Q: How can an antibody grip a site where exposed valines and phenylalanines lie among charged side chains and glutamines? It has to cover the greasy groups while giving the polar ones partners. The target is a head decoration protein from Ilyobacter, and the binder is an Fv, numbered sequentially along each chain.

Target: MGEVIKPDELFNGLQGVVVAGEIELPAGEWKRGTLLGKVNGAYNLLGATDYPASSVDCILADEITLAEAGKAVAYFSGEFNSEKLIVDPSIEISDVVDHARKLQIFIG

Starting design: VH: EVQLVESGGGLVQPGGSLRLSCAASGFTFSDHLMNWVRQAPGKGLEWVGFILSKSFGGTTEYSTSVKGRFTISRDNSKNTLYLQMNSLRAEDTAVYYCAREIVTEGEAFWGQGTLVTVSS VL: DIQMTQSPSSLSASVGDRVTITCRASSSILSLHWYQQKPGKAPKLLIYDISKLQSGVPSRFSGSGSGTDYTLTISSLQPEDFATYYCQQNYRAPRTFGQGTKLEIK

Modelled complex:
Amino acid sequence: MGEVIKPDELFNGLQGVVVAGEIELPAGEWKRGTLLGKVNGAYNLLGATDYPASSVDCILADEITLAEAGKAVAYFSGEFNSEKLIVDPSIEISDVVDHARKLQIFIG
Amino acid sequence: EVQLVESGGGLVQPGGSLRLSCAASGFTFSDHLMNWVRQAPGKGLEWVGFILSKSFGGTTEYSTSVKGRFTISRDNSKNTLYLQMNSLRAEDTAVYYCAREIVTEGEAFWGQGTLVTVSS
Amino acid sequence: DIQMTQSPSSLSASVGDRVTITCRASSSILSLHWYQQKPGKAPKLLIYDISKLQSGVPSRFSGSGSGTDYTLTISSLQPEDFATYYCQQNYRAPRTFGQGTKLEIK
Repeated sequence: MGEVIKPDELFNGLQGVVVAGEIELPAGEWKRGTLLGKVNGAYNLLGATDYPASSVDCILADEITLAEAGKAVAYFSGEFNSEKLIVDPSIEISDVVDHARKLQIFIG
Repeated sequence: EVQLVESGGGLVQPGGSLRLSCAASGFTFSDHLMNWVRQAPGKGLEWVGFILSKSFGGTTEYSTSVKGRFTISRDNSKNTLYLQMNSLRAEDTAVYYCAREIVTEGEAFWGQGTLVTVSS
Repeated sequence: DIQMTQSPSSLSASVGDRVTITCRASSSILSLHWYQQKPGKAPKLLIYDISKLQSGVPSRFSGSGSGTDYTLTISSLQPEDFATYYCQQNYRAPRTFGQGTKLEIK
């Protein structure tokens, strides 16, 4: 459930045009601000097995719990606060920045 | 009132260099992502590259046609965007526009352009 | 790079006509802008983010589309609408433009 009343801390500074779309995620508990990789058309936590930092594709827009694979909303561009983004512990946000910039996902 | 004014265009020989400037006013320049876009005479628009705002370290991205030859920079204390063009080719002949990135509510601001002609 | 292909490259139309210009992306995109450009002038933003009308742009302009196929529609053409129109995908860098559609008076 995001902090509906609070300022949206996921975004950083002036908001440019934010591009959103639907993706399919595996079953699991997924938090808003999770960086997602795309490998062979499938999304998962960035930094998880087979999802290196270079596979970054989007950011989960809303917290969601999926009993089975299902649809979720993700952001495909925008200006994001690095302190609110989530990756697998095996990688650092700093590993993602240059890859994400080519997608027009700006992390600061 | 937002204004963007390009300058520094002119005639240059192939292999030469030229530096364009874009003077910004009427907004907090350092907070904005800035673009260069060009248009060859009688042709369509081509995105050249962008530079991120101060908050994102001012890093840059370029089109493949200019990468390695052109460098975008900014001086936030002077509210000025720059385009350094090296190893110029005839196909770089164009009007060069600076443009402020579209923000929430869709306001786009473009300069009037400055002409660069690359010819012997 | 994502290539943008506009159709038609040019067309002639009369005042009052309904005009549709299409833009096709080489792969699926989520963001696209439409610009109008008159000779000797900088481009003017009409539609941003597929369907959002820029402030001060007449409501006869509209945008729609998804996936790879996008349209700009002018519902009743006016004399001031004769110009060249460009789409631009703003989903992935490089932020590629279509080649343009020249709209001329018949």

A: The structures here are computed rather than measured, so every effect on binding is a prediction.

Q: Heavy-chain Leu52 in CDR-H2 rests against target Arg101 and Phe106, while light-chain Ser31 in CDR-L1 grazes target Val19. How would binding shift with heavy-chain L52Y and light-chain S31L?

A: It would likely weaken. Added bulk may be the trouble, but the mutant has no reliable pose to show where.

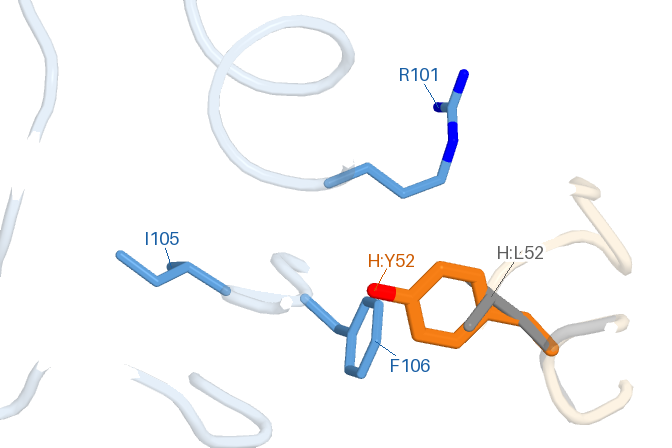
Heavy-chain L52Y overlaid on the earlier pose, with the old side chain gray, the new one orange, and target Arg101, Ile105 and Phe106 blue. Dashes in these pictures mark polar contacts in a single prediction; the discussion ignores those that don't recur across predictions.

Q: Heavy-chain Phe50 in CDR-H2 also meets target Phe106. Imagine heavy-chain F50P together with light-chain S31I, beside target Val19. How would affinity compare?

A: Predicted affinity is lower than at the start. The new contacts are uncertain. Proline removes an aromatic ring and could distort the backbone, though either change may be responsible.

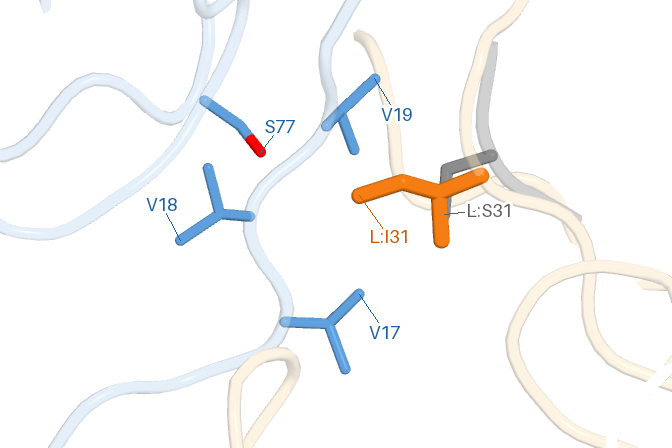
Light-chain S31I overlaid on the earlier pose, near target Val17, Val19 and Ser77.

Q: Tell me what heavy-chain F50Y alone, at that same contact with target Phe106, does to affinity.

A: It is predicted to lower it, leaving no dependable pose. Tyrosine adds only a hydroxyl, which suggests this spot lacks room or a partner for one.

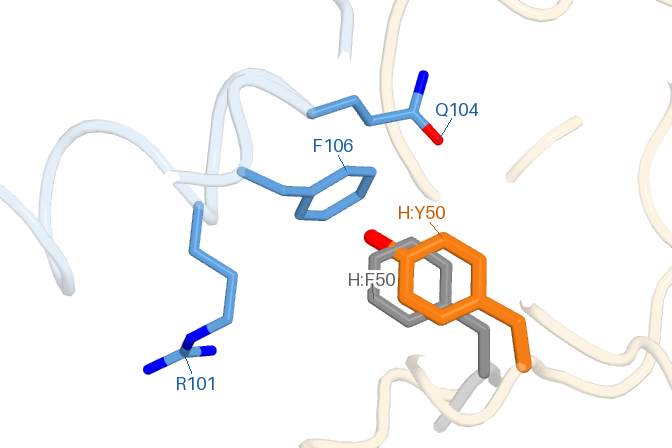
Heavy-chain F50Y with target Arg101, Gln104 and Phe106.

Q: In CDR-L3, light-chain Tyr91 brushes target Phe76, Leu103 and Gln104, and light-chain Arg95 lies against that glutamine and hydrogen-bonds to it. With light-chain Y91L and R95K, should we expect improvement?

A: No, expect a decline. Lysine may fail to reproduce arginine's hydrogen bond, but the geometry is unresolved and the lost ring could also matter.

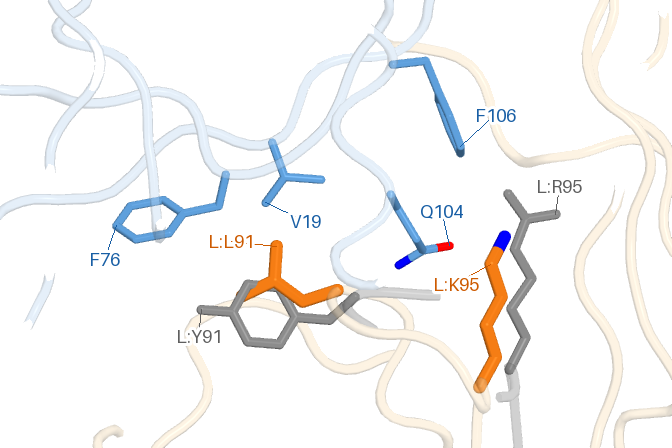
Light-chain Y91L and R95K with target Val19, Phe76, Gln104 and Phe106.

Q: Light-chain Asp49 in CDR-L2 sits against target Val17. Does the D49H mutant gain or lose affinity?

A: It gains predicted affinity. Histidine reaches both Val17 and Val19 of the target, and a largely neutral ring plausibly suits these nonpolar side chains better than a carboxylate, which is costly to pull from water. This becomes the best design so far.

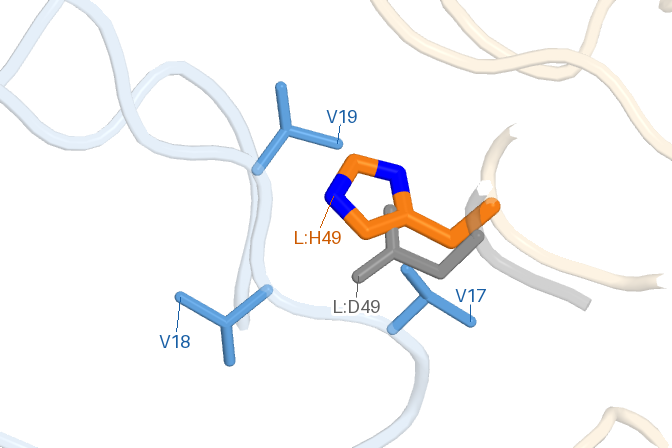
Light-chain D49H with target Val17, Val18 and Val19.

Q: Light-chain His49 now covers those valines, and heavy-chain Leu52 contacts target Phe106. Do heavy-chain L52Y and light-chain H49L undermine what this design does well?

A: Yes, predicted binding falls sharply, with no trustworthy pose. Both mutants carrying L52Y fare worse, hinting at crowding, but neither isolates it.

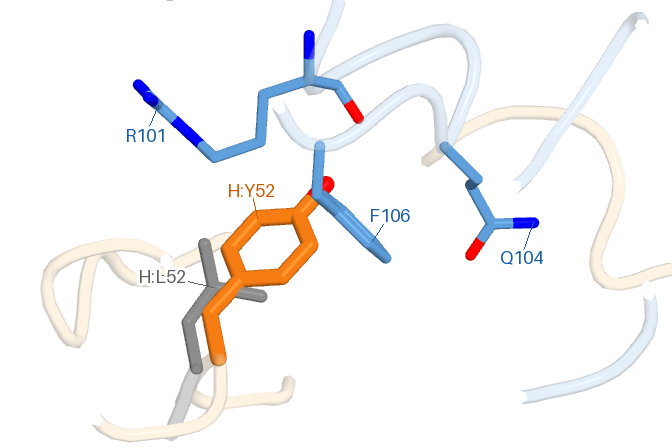
Heavy-chain L52Y overlaid on the earlier pose, near target Arg101, Gln104 and Phe106.

Q: Heavy-chain Phe56 in CDR-H2 nestles among target Asn12, Glu79, Phe106, Ile107 and Gly108. How would binding shift with F56W?

A: It would probably weaken greatly. The mutant cannot be placed with confidence; the larger indole may overfill a niche that fits a phenyl ring.

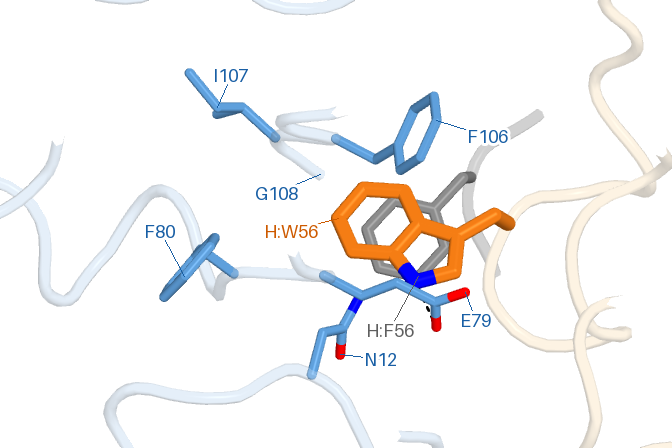
Heavy-chain F56W with target Asn12, Glu79, Phe106, Ile107 and Gly108.

Q: Heavy-chain Thr104 in CDR-H3 hydrogen-bonds to the backbone of target Gln15. Light-chain Ala93 in CDR-L3 shares a backbone hydrogen bond with target Lys102. If a mutant differs from the best design so far only by heavy-chain T104S and light-chain A93I, how does its affinity compare?

A: It is predicted to be much higher, and both changes carry forward. The isoleucine keeps the backbone bond and lies against target Lys102 and Gln104, while heavy-chain framework residue Glu61 gains contact with that lysine. The serine only skims target Gln15 and Gly16. Covering the carbon stems of polar side chains with isoleucine could explain the gain, but neither change is tested alone.

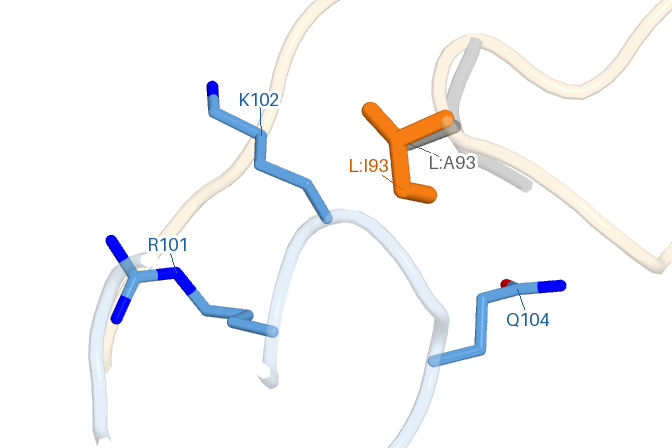
Light-chain A93I with target Arg101, Lys102 and Gln104.

Q: Heavy-chain Phe56 still fills its niche, and light-chain Tyr91 lightly touches target Leu103 and Gln104. What do heavy-chain F56Y and light-chain Y91I do to affinity?

A: They lower it steeply in the prediction. Without a clear pose, a poorly accommodated hydroxyl and a less well supported CDR-L3 both remain possible causes.

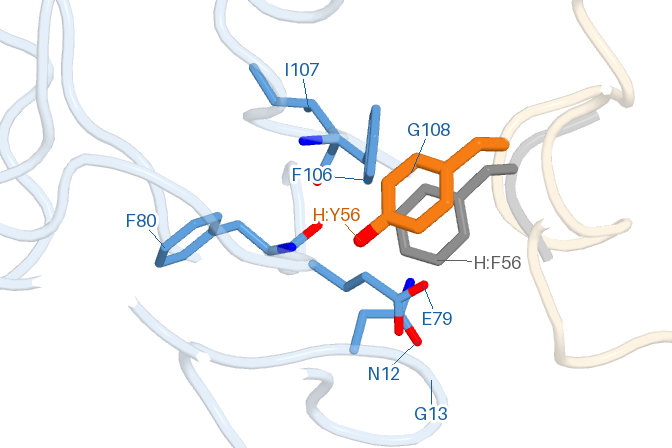
Heavy-chain F56Y overlaid on the earlier pose, near target Asn12, Glu79 and Phe106.

Q: Light-chain Ile93 leans on target Lys102 and Gln104, close to the glancing contacts of light-chain Tyr91. Should we expect light-chain Y91M and I93A to improve the binder?

A: No, expect a large decline. The arrangement is uncertain, but alanine presumably gives up isoleucine's packing, and replacing the tyrosine may add to the cost.

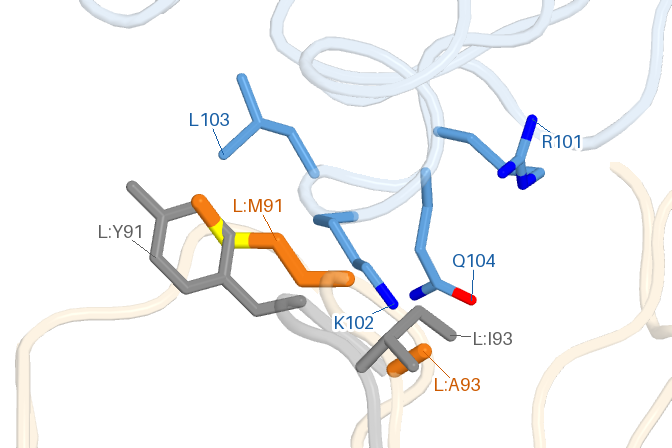
Light-chain Y91M and I93A overlaid on the earlier pose, near target Lys102, Leu103 and Gln104.

Q: Take heavy-chain F50W, at the contact with target Phe106, plus light-chain Y91G, at the edge of target Leu103 and Gln104. Is affinity gained or lost?

A: A large loss is predicted, and no convincing pose emerges. Tryptophan may be too big, while glycine may loosen CDR-L3.

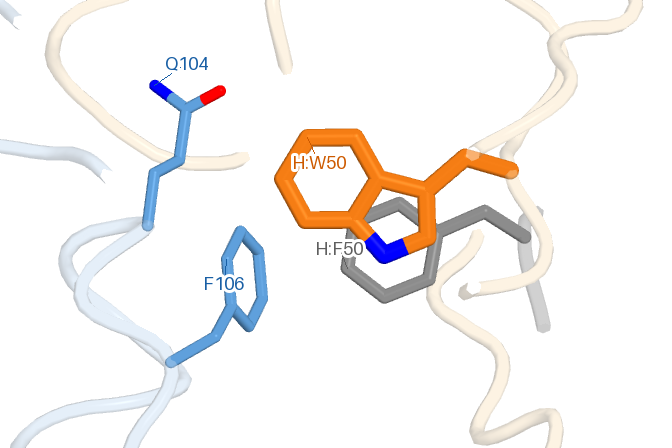
Heavy-chain F50W with target Gln104 and Phe106.

Q: Heavy-chain F56Y alters the ring beside target Glu79 and Phe106, and light-chain I93Y replaces the side chain on target Lys102 and Gln104. Do they undermine the best design so far?

A: Yes, modelled binding suffers badly. Both enlarge residues that already lie against the target, so crowding is plausible, though the new contacts are unknown.

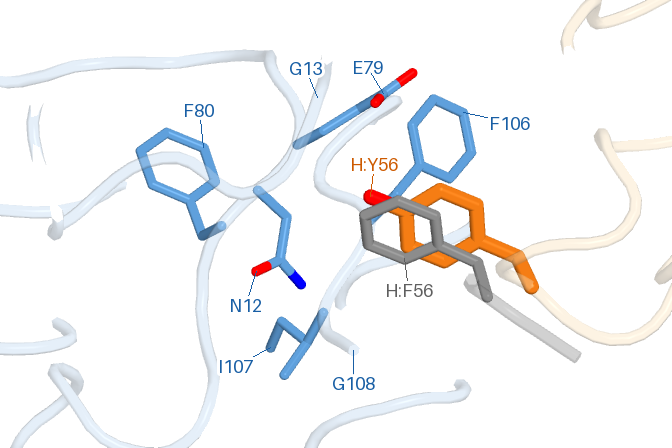
Heavy-chain F56Y with target Asn12, Glu79, Phe80 and Phe106.

Q: Light-chain Asn90 in CDR-L3 hydrogen-bonds to target Gln104 through both backbone and side chain. How would binding respond to N90G?

A: It would likely weaken. The backbone bond survives, so the missing side-chain bond is a probable cause, perhaps along with glycine's flexibility.

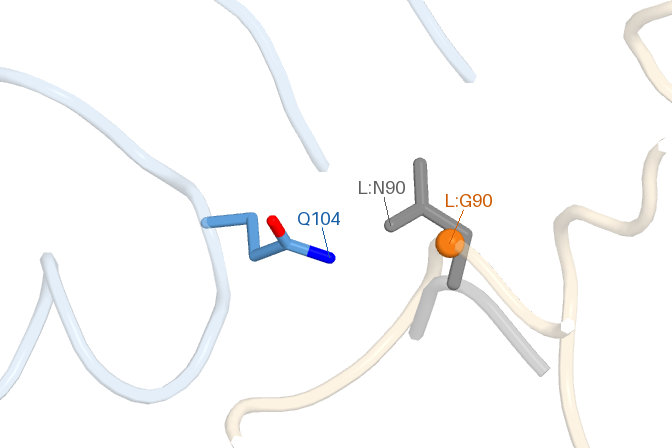
Light-chain N90G with target Gln104.

Q: Heavy-chain Ser55 in CDR-H2 just reaches target Gly108. Imagine S55I as the only change. How would affinity compare?

A: Computed affinity is higher, and the change is kept. Isoleucine makes only faint contact with target Asn12, Gly13 and Gly108, which does not really explain the gain.

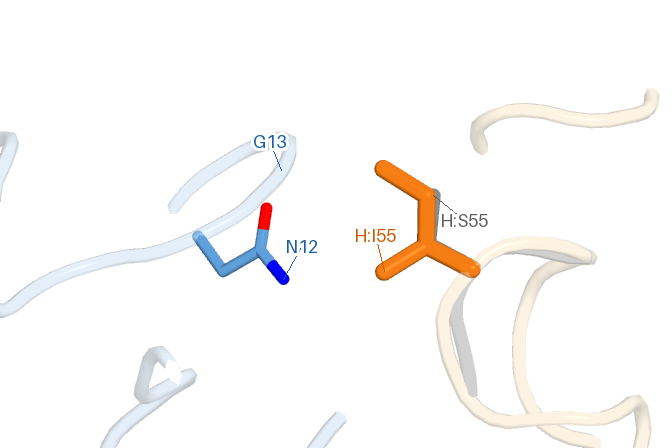
Heavy-chain S55I with target Asn12 and Gly13.

Q: Heavy-chain Thr59 in CDR-H2 rests on target Arg101, and light-chain Ile93 still covers target Lys102 and Gln104. Tell me what heavy-chain T59E with light-chain I93Y does to affinity.

A: It is expected to lower it greatly. Glutamate could in principle pair with the arginine, but no reliable pose supports that. Both mutants containing I93Y fall far behind, making it a suspect without proving the case.

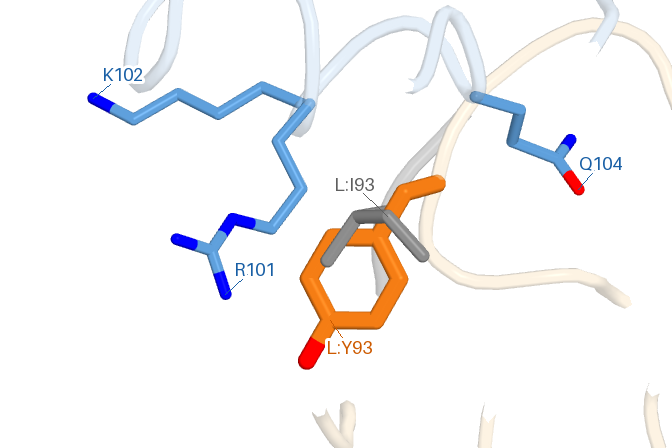
Light-chain I93Y with target Arg101, Lys102 and Gln104.

Q: Which design comes out best overall?

A: The one with heavy-chain S55I and T104S and light-chain D49H and A93I. It is predicted to bind far better than the start, with a confidently modelled interface. There, heavy-chain Ser104 shares a backbone hydrogen bond with target Gln15, and heavy-chain Asp31, His32 and Val103 gather around target Leu14.

Final design: VH: EVQLVESGGGLVQPGGSLRLSCAASGFTFSDHLMNWVRQAPGKGLEWVGFILSKIFGGTTEYSTSVKGRFTISRDNSKNTLYLQMNSLRAEDTAVYYCAREIVSEGEAFWGQGTLVTVSS VL: DIQMTQSPSSLSASVGDRVTITCRASSSILSLHWYQQKPGKAPKLLIYHISKLQSGVPSRFSGSGSGTDYTLTISSLQPEDFATYYCQQNYRIPRTFGQGTKLEIK

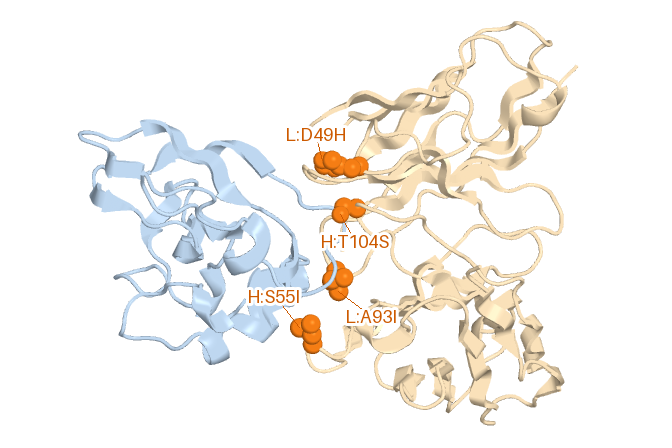
The final complex, with the target pale blue, the binder pale orange and the side chains that differ from the start as orange spheres.

Q: So what does this target want from a binder?

A: The predictions favor closely fitted nonpolar side chains around target Phe106: heavy-chain Leu33, Phe50, Leu52 and Phe56. They also favor isoleucine at heavy-chain 55 and histidine over aspartate at light-chain 49, facing target Val17 and Val19, with light-chain Leu30 covering target Val19 and Phe76.

On the polar stretch, the favored design hydrogen-bonds to target Gln104 through light-chain Asn90 and Arg95, with light-chain Ile93 packed alongside, a residue whose gain is seen only together with heavy-chain Ser104. Salt bridges join heavy-chain Glu61 to target Arg101 and Lys102, and light-chain Arg92 to target Asp57, though no mutant tests them.

The predictions argue directly against heavy-chain F50Y and F56W and light-chain N90G. More tentatively, since the evidence comes from paired changes, they discourage replacing light-chain Tyr91 or placing tyrosine at heavy-chain 52, heavy-chain 56 or light-chain 93.